Researcher: The starting design is a nanobody against a HypC/HybG/HupF family hydrogenase formation chaperone from Thermoprotei.

Target: MCLGVIGKVVEIDEETKLAKVDVGGAIIQADSSFEDVSVGDYVVVHAGVIISKSTEEDYRLREEIFKAIGY

Starting design: QVQLQESGGGLVQPGGSLRLSCAASGRISSTAVHSWFRQAPGKEREFVATASWALGLTFYADSVQGRFTVSRDNAKNTVYLQMNSLKPEDTAVYYCAISQLESEYRLRKYWGQGTQVTVSS

Predicted complex (target, then binder):
């Protein structure tokens, strides 16, 4: 179902629609033009694209699962 | 390494149509996002439309929804913006852009030079 990584948007450049997303201590860049997102939102990123919004609860749950399986 | 060139701009009467083309050269990722922006004189550049062909996603600014359509040819090196029911407020320089992954963490955005669209009677 969810094939992407969940992270928190920390920066959006509105001129380019590119965002920086914090995915557990690493910062990745993603295209934000398909969703109405703001700094502080939790999002799902796949293939360099923000494909949906998510929640802090989902982020923390996924982080716990990935740590448990060694991801 | 990716270069973009827009074409198809011009002068058109209100209610008319134009089709813009964006020809790309260089290596284009299968997951690249293609987009269109525009900038009117004295205004900030604004988003118009975006597409991810690999993900099957498109999105349009409210001001153009239902009037503009993005598409591509089979070769995937040319993207189009079909603009119908044009209004004077659509007058702007139109830019195409491509964003794609350069690495696991970095996305790079490439821009064309722009093509002028003028909607006037």
């Amino acid at each position: 179902m969810c094939l992407g990584v969940i992270g928190k948007v920390v920066e959006i450049d509105e001129e380019t629609k590119l965002a920086k997303v914090d995915v557990g201590g690493a910062i990745i860049q993603a295209d934000s033009s398909f969703e109405d997102v703001s700094v502080g939102d939790y999002v799902v990123v796949h293939a360099g694209v923000i494909i949906s919004k998510s929640t802090e609860e989902d982020y923390r749950l996924r982080e716990e699962i990935f740590k448990a399986i060694g991801y | 390494q990716v270069q973009l060139q827009e074409s198809g701009g011009g002068l058109v009467q209100p209610g008319g149509s134009l089709r813009l083309s964006c020809a790309a050269s260089g290596r284009i990722s299968s997951t690249a996002v293609h987009s269109w922006f525009r900038q009117a004189p004295g205004k900030e550049r604004e988003f118009v439309a975006t597409a991810s062909w690999a993900l099957g996603l498109t999105f349009y600014a409210d001001s153009v929804q239902g009037r503009f359509t993005v598409s591509r040819d089979n070769a995937k090196n040319t993207v189009y913006l079909q603009m119908n029911s044009l209004k004077p407020e659509d007058t702007a320089v139109y830019y195409c852009a491509i964003s794609q992954l350069e690495s696991e963490y970095r996305l790079r955005k490439y821009w064309g030079q722009g093509t002028q669209v003028t909607v006037s009677s």

How does it sit?

Modeller: All structures and binding effects here are computed predictions, not measurements. Numbering runs sequentially along each chain, with no antibody scheme.

Binder V33 in CDR1, T50, S52, L57 and F59 in CDR2 surround target F34. CDR3 lies along target I28 to D31 and reaches A47 and G48, while framework residues meet target T16 and K17.

Researcher: How does F to T at position 59 fare against the start?

Modeller: Far worse, by prediction. F59 packs against target F34, and with threonine no reliable pose emerges. The smaller side chain may cover too little of that ring in this setting.

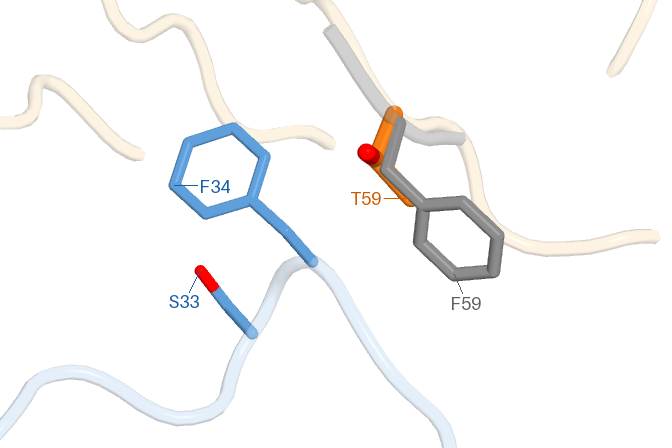
F to T at position 59, overlaid on the earlier pose near target S33 and F34, with the old side chain gray, the new orange and target residues blue. Here and below, any dashes link polar atoms that lie close in one sampled model; only those that persist from model to model count as bonds in the text.

Researcher: True or false: S to K at position 52 weakens binding.

Modeller: True, predicted binding falls sharply. Serine sits against target F34, where a long, charged lysine may not fit, and the binder has no dependable placement.

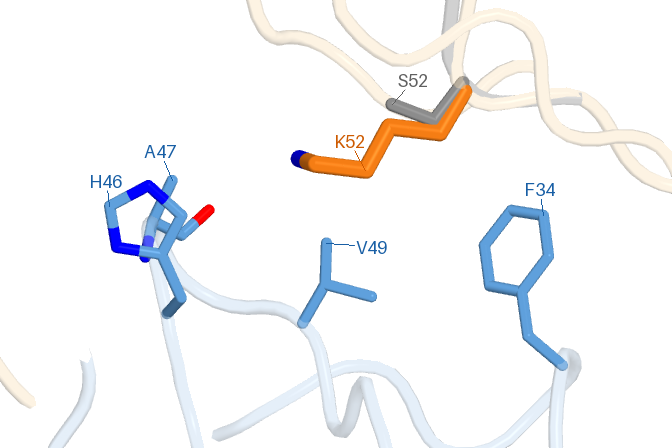
S to K at position 52, overlaid on the earlier pose near target F34, H46, A47 and V49.

Researcher: Would S to G at position 52, F to M at 59 and L to I at 101 be preferred?

Modeller: No, the start is predicted to bind far better. The changes disturb packing on target F34 and, at 101, on A47 and G48. The pose becomes uncertain, and no single change can be blamed.

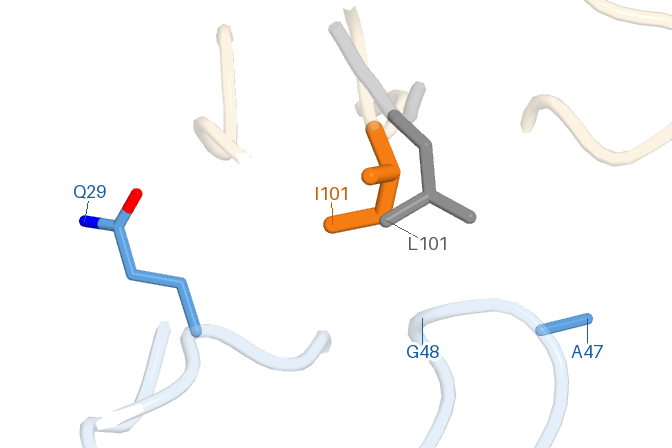
L to I at position 101, overlaid on the earlier pose near target Q29, A47 and G48.

Researcher: Is L to R at position 57 neutral?

Modeller: No, it is predicted to be beneficial. Leucine only packs on target F34. Arginine keeps that contact, hydrogen-bonds to the backbone of target F34 and I51, and forms a salt bridge with E35. Binder L55 also gains contact with target I51. Arginine's long stem and charged tip seem to suit a ring with an acidic neighbour. This becomes the best design so far.

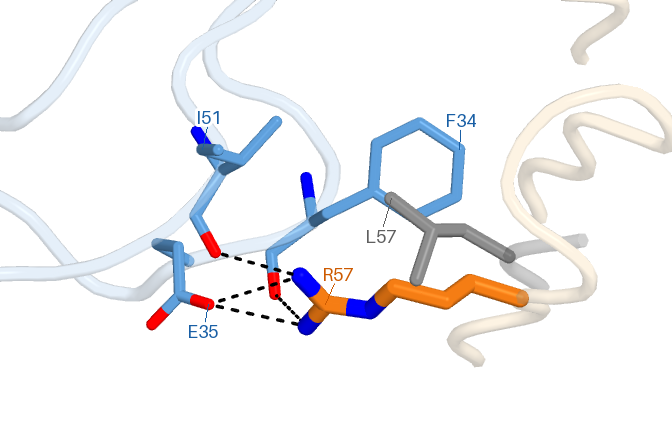
L to R at position 57, with target F34, E35 and I51.

Researcher: With R57 in place, is F to T at position 59 deleterious?

Modeller: Yes, severely so in the prediction. The phenylalanine against target F34 is gone and the pose is again unreliable, so R57 alone does not compensate.

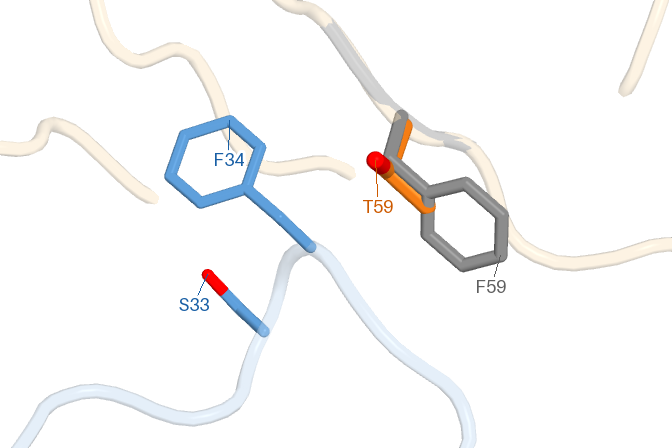
F to T at position 59, overlaid on the earlier pose near target S33 and F34.

Researcher: How does the design with V to L at position 33, L to Q at 101 and L to S at 107 fare?

Modeller: It is predicted to fare far worse, with no settled pose. V33 touches target D31 and F34, and the leucines cover target Q29 to D31, A47 and G48. Making both leucines polar may cost packing, but the effects cannot be separated.

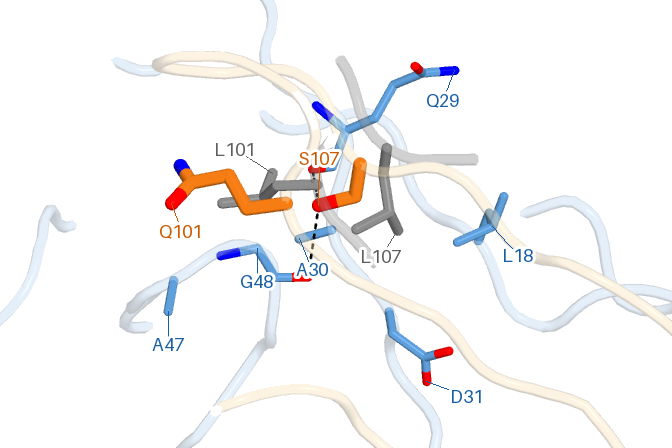
L to S at position 107 and L to Q at 101, with target L18, Q29 to D31, A47 and G48.

Researcher: True or false: V to H at position 33 weakens binding.

Modeller: True, it is modelled as weaker. Histidine keeps valine's contacts, hydrogen-bonds to target D31 and reaches V49, while binder L107 gains target L18. However, binder S99 loses its bond to D31, R57 its bond to the F34 backbone, and L55 its contact with I51. The bulkier ring may unsettle its neighbours.

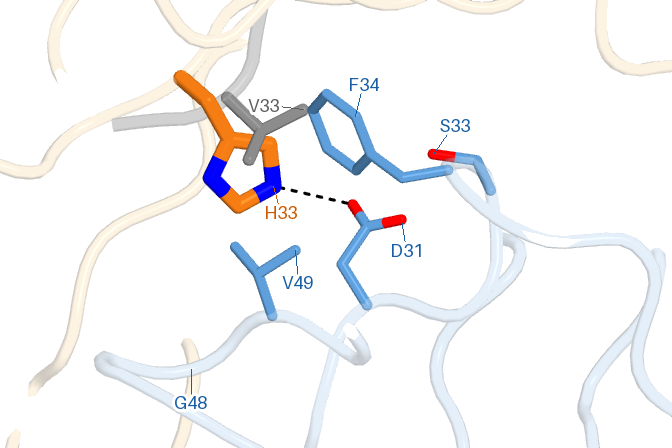
V to H at position 33, with target D31, S33, F34, G48 and V49.

Researcher: Would V to H at position 33 be preferred alongside F to Y at 59 and S to H at 99?

Modeller: No, the best design so far is predicted to bind far better. All three side chains grow near target D31 or F34, and S99's hydroxyl, which bonds to D31, is removed. Crowding is plausible, though no trustworthy pose confirms it.

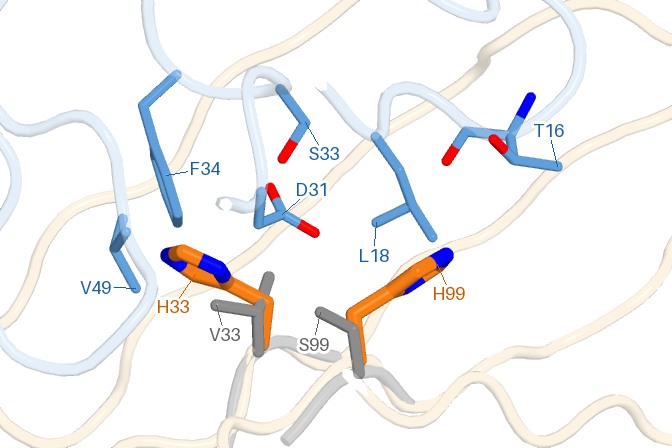
V to H at position 33 and S to H at 99, overlaid on the earlier pose near target T16, L18, D31 and F34.

Researcher: Are R to V at position 57, F to L at 59 and R to K at 106 neutral together?

Modeller: No, they are predicted to be very detrimental, leaving the placement unresolved. R106 only grazes target Q29. Valine cannot make R57's hydrogen bonds or salt bridge, a likely cost, though the altered packing of 59 on target F34 may contribute.

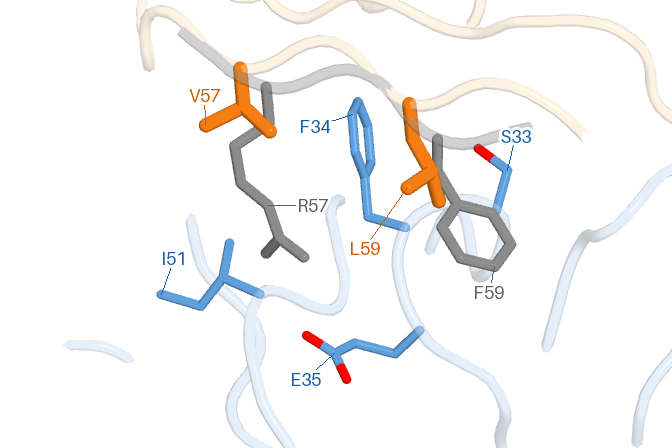
R to V at position 57 and F to L at 59, with target S33, F34, E35 and I51.

Researcher: Is combining V to A at position 33, S to R at 52 and R to P at 57 deleterious?

Modeller: Yes, heavily, with no credible pose predicted. All three positions touch target F34. Alanine offers less surface, arginine may crowd position 52, and proline gives up R57's polar contacts. Their separate costs are unknown.

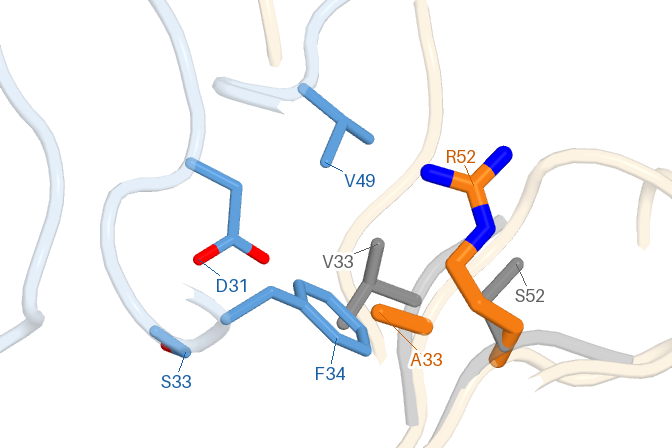
V to A at position 33 and S to R at 52, with target D31, S33, F34 and V49.

Researcher: How does R to K at position 108 compare with the best design so far?

Modeller: About equally, by prediction. Neither side chain makes steady contact with the target, and the charge is conserved. R108 stays.

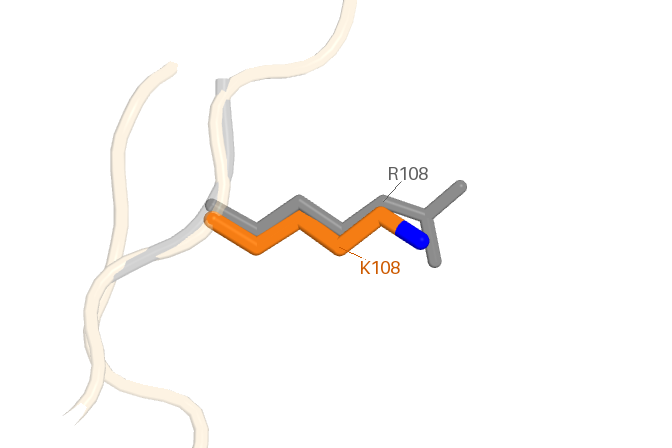
R to K at position 108, with no target residue close enough to draw.

Researcher: True or false: L to Q at position 107 weakens binding.

Modeller: True, predicted binding is much weaker and the pose uncertain. L107 packs on target Q29, A30, D31 and G48, and bonds to Q29 through its backbone. Glutamine has the same backbone, so the cost probably comes from a polar amide replacing a well-fitted hydrophobic side chain.

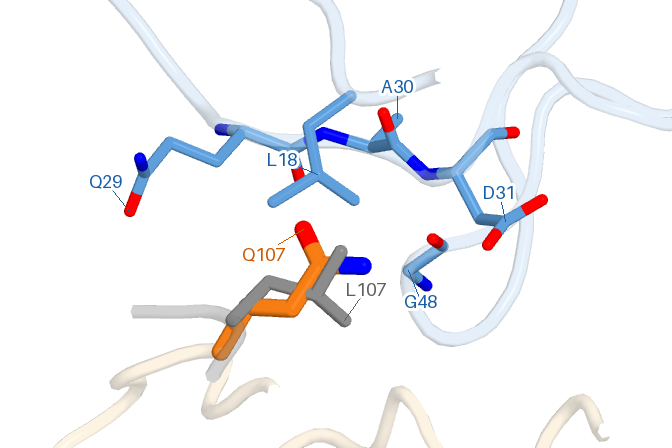
L to Q at position 107, overlaid on the earlier pose near target L18, Q29 to D31 and G48.

Researcher: Would F to Q at position 59 be preferred?

Modeller: No, the best design so far is strongly favored in the prediction. No convincing pose forms; a flexible amide seems a poor substitute for the ring against target F34 here.

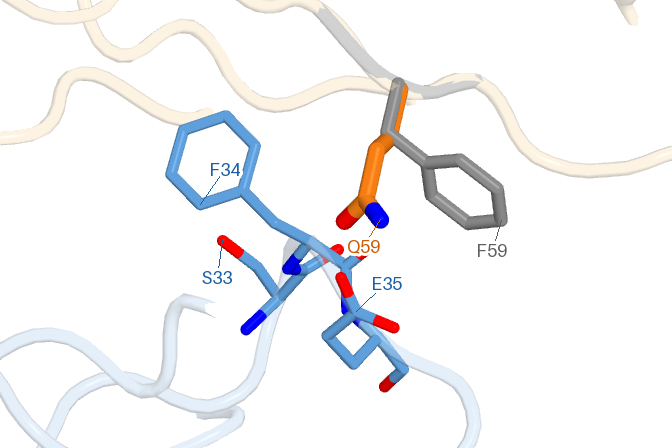
F to Q at position 59, overlaid on the earlier pose near target S33, F34 and E35.

Researcher: Are V to T at position 33, F to T at 59 and K to R at 109 neutral together?

Modeller: No, they are predicted to be beneficial, and all three carry forward. Binder T33, similar in size to valine, gives up target F34 but hydrogen-bonds to D31. T59 packs on target S33 and F34. R109 keeps lysine's bond to the target T16 backbone and contact with L18, but loses its T16 packing and D31 salt bridge. Binder F37 gains target E15, while S99's bond and L107's packing with D31 go.

T59 does badly without these partners, so its effect depends on context. The contacts do not reveal which partner matters.

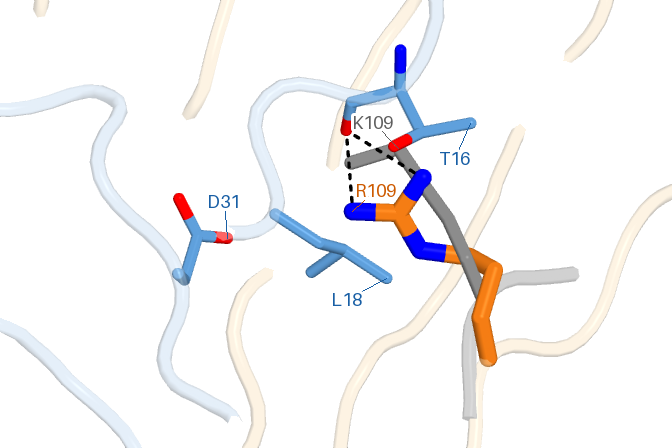
K to R at position 109, with target T16, L18 and D31.

Researcher: Is combining T to R at position 59, S to V at 99 and L to I at 107 deleterious?

Modeller: Yes, the predicted loss is large. R59 bonds to the backbone of target S33 and E35 and forms a salt bridge with D36. V99, like serine, only brushes target L18 and D31, and I107 keeps leucine's contacts. Binder T33 shifts its packing from target D31 to F34, L55 loses V49, and L101 loses G48. Those losses may outweigh the new bonds, but do not clearly explain so large a drop.

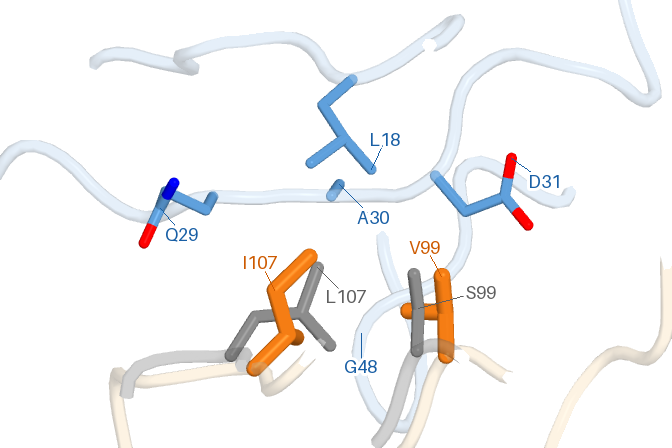
L to I at position 107 and S to V at 99, with target L18, Q29 to D31 and G48.

Researcher: How does W to F at position 53 fare?

Modeller: About the same in the prediction. Neither ring steadily touches the target, and binder L55 loses target V49 at little apparent cost. W53 stays.

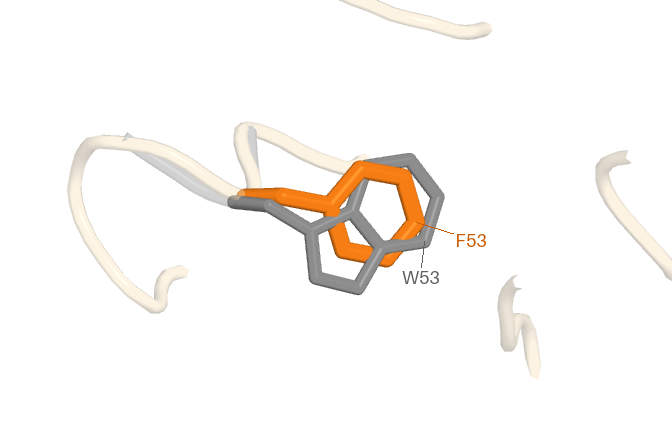
W to F at position 53, with no target residue close enough to draw.

Researcher: True or false: A to V at position 51 weakens binding.

Modeller: True, it is predicted to be far weaker, without a reliable pose. Alanine scarcely meets target F34, so direct contact explains little. A branched side chain might distort CDR2.

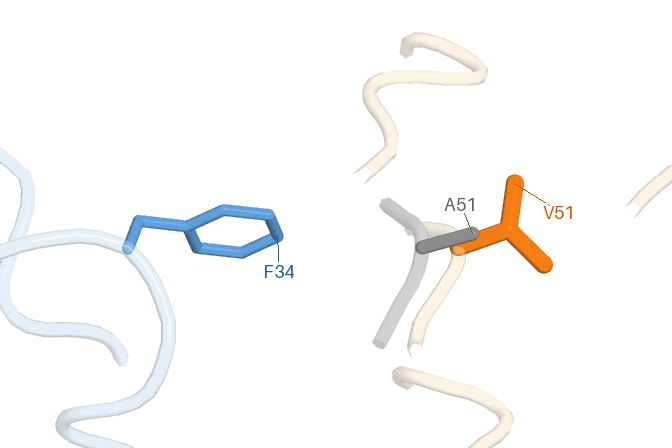
A to V at position 51, overlaid on the earlier pose near target F34.

Researcher: Which design is best overall?

Modeller: The one with T33, R57, T59 and R109. It is predicted to bind far better than the start, with a confidently modelled interface.

Final design: QVQLQESGGGLVQPGGSLRLSCAASGRISSTATHSWFRQAPGKEREFVATASWALGRTTYADSVQGRFTVSRDNAKNTVYLQMNSLKPEDTAVYYCAISQLESEYRLRRYWGQGTQVTVSS

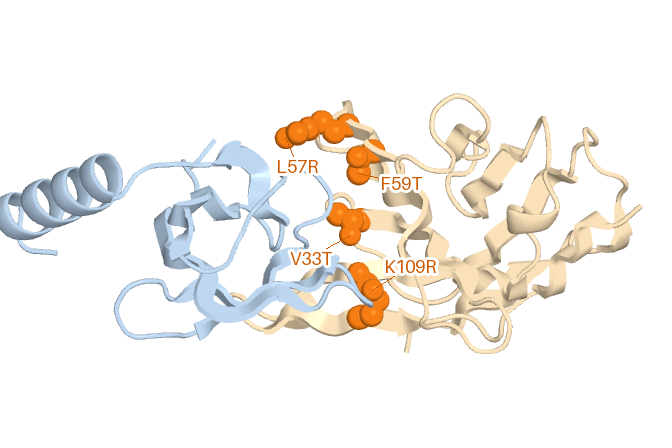
The final complex, with the target pale blue, the binder pale orange and side chains that differ from the start as orange spheres.

Researcher: What does this target want from a binder?

Modeller: The predictions favor close packing around target F34, with small residues at binder positions 51 and 52, and arginine at 57 reaching target E35 and nearby backbone. Position 59 takes phenylalanine, or threonine when accompanied by T33 and R109. Binder position 33 suits a compact side chain beside target D31.

In CDR3, the favored designs keep leucine at 107 over target Q29, A30 and G48, leucine at 101 over A47 and G48, and a basic residue at 109 bonding to the T16 backbone. Positions 53 and 108 tolerate conservative changes.

The predictions argue against added bulk at binder positions 33, 51 and 52, a polar residue at 107, and assuming that extra hydrogen bonds make a better design.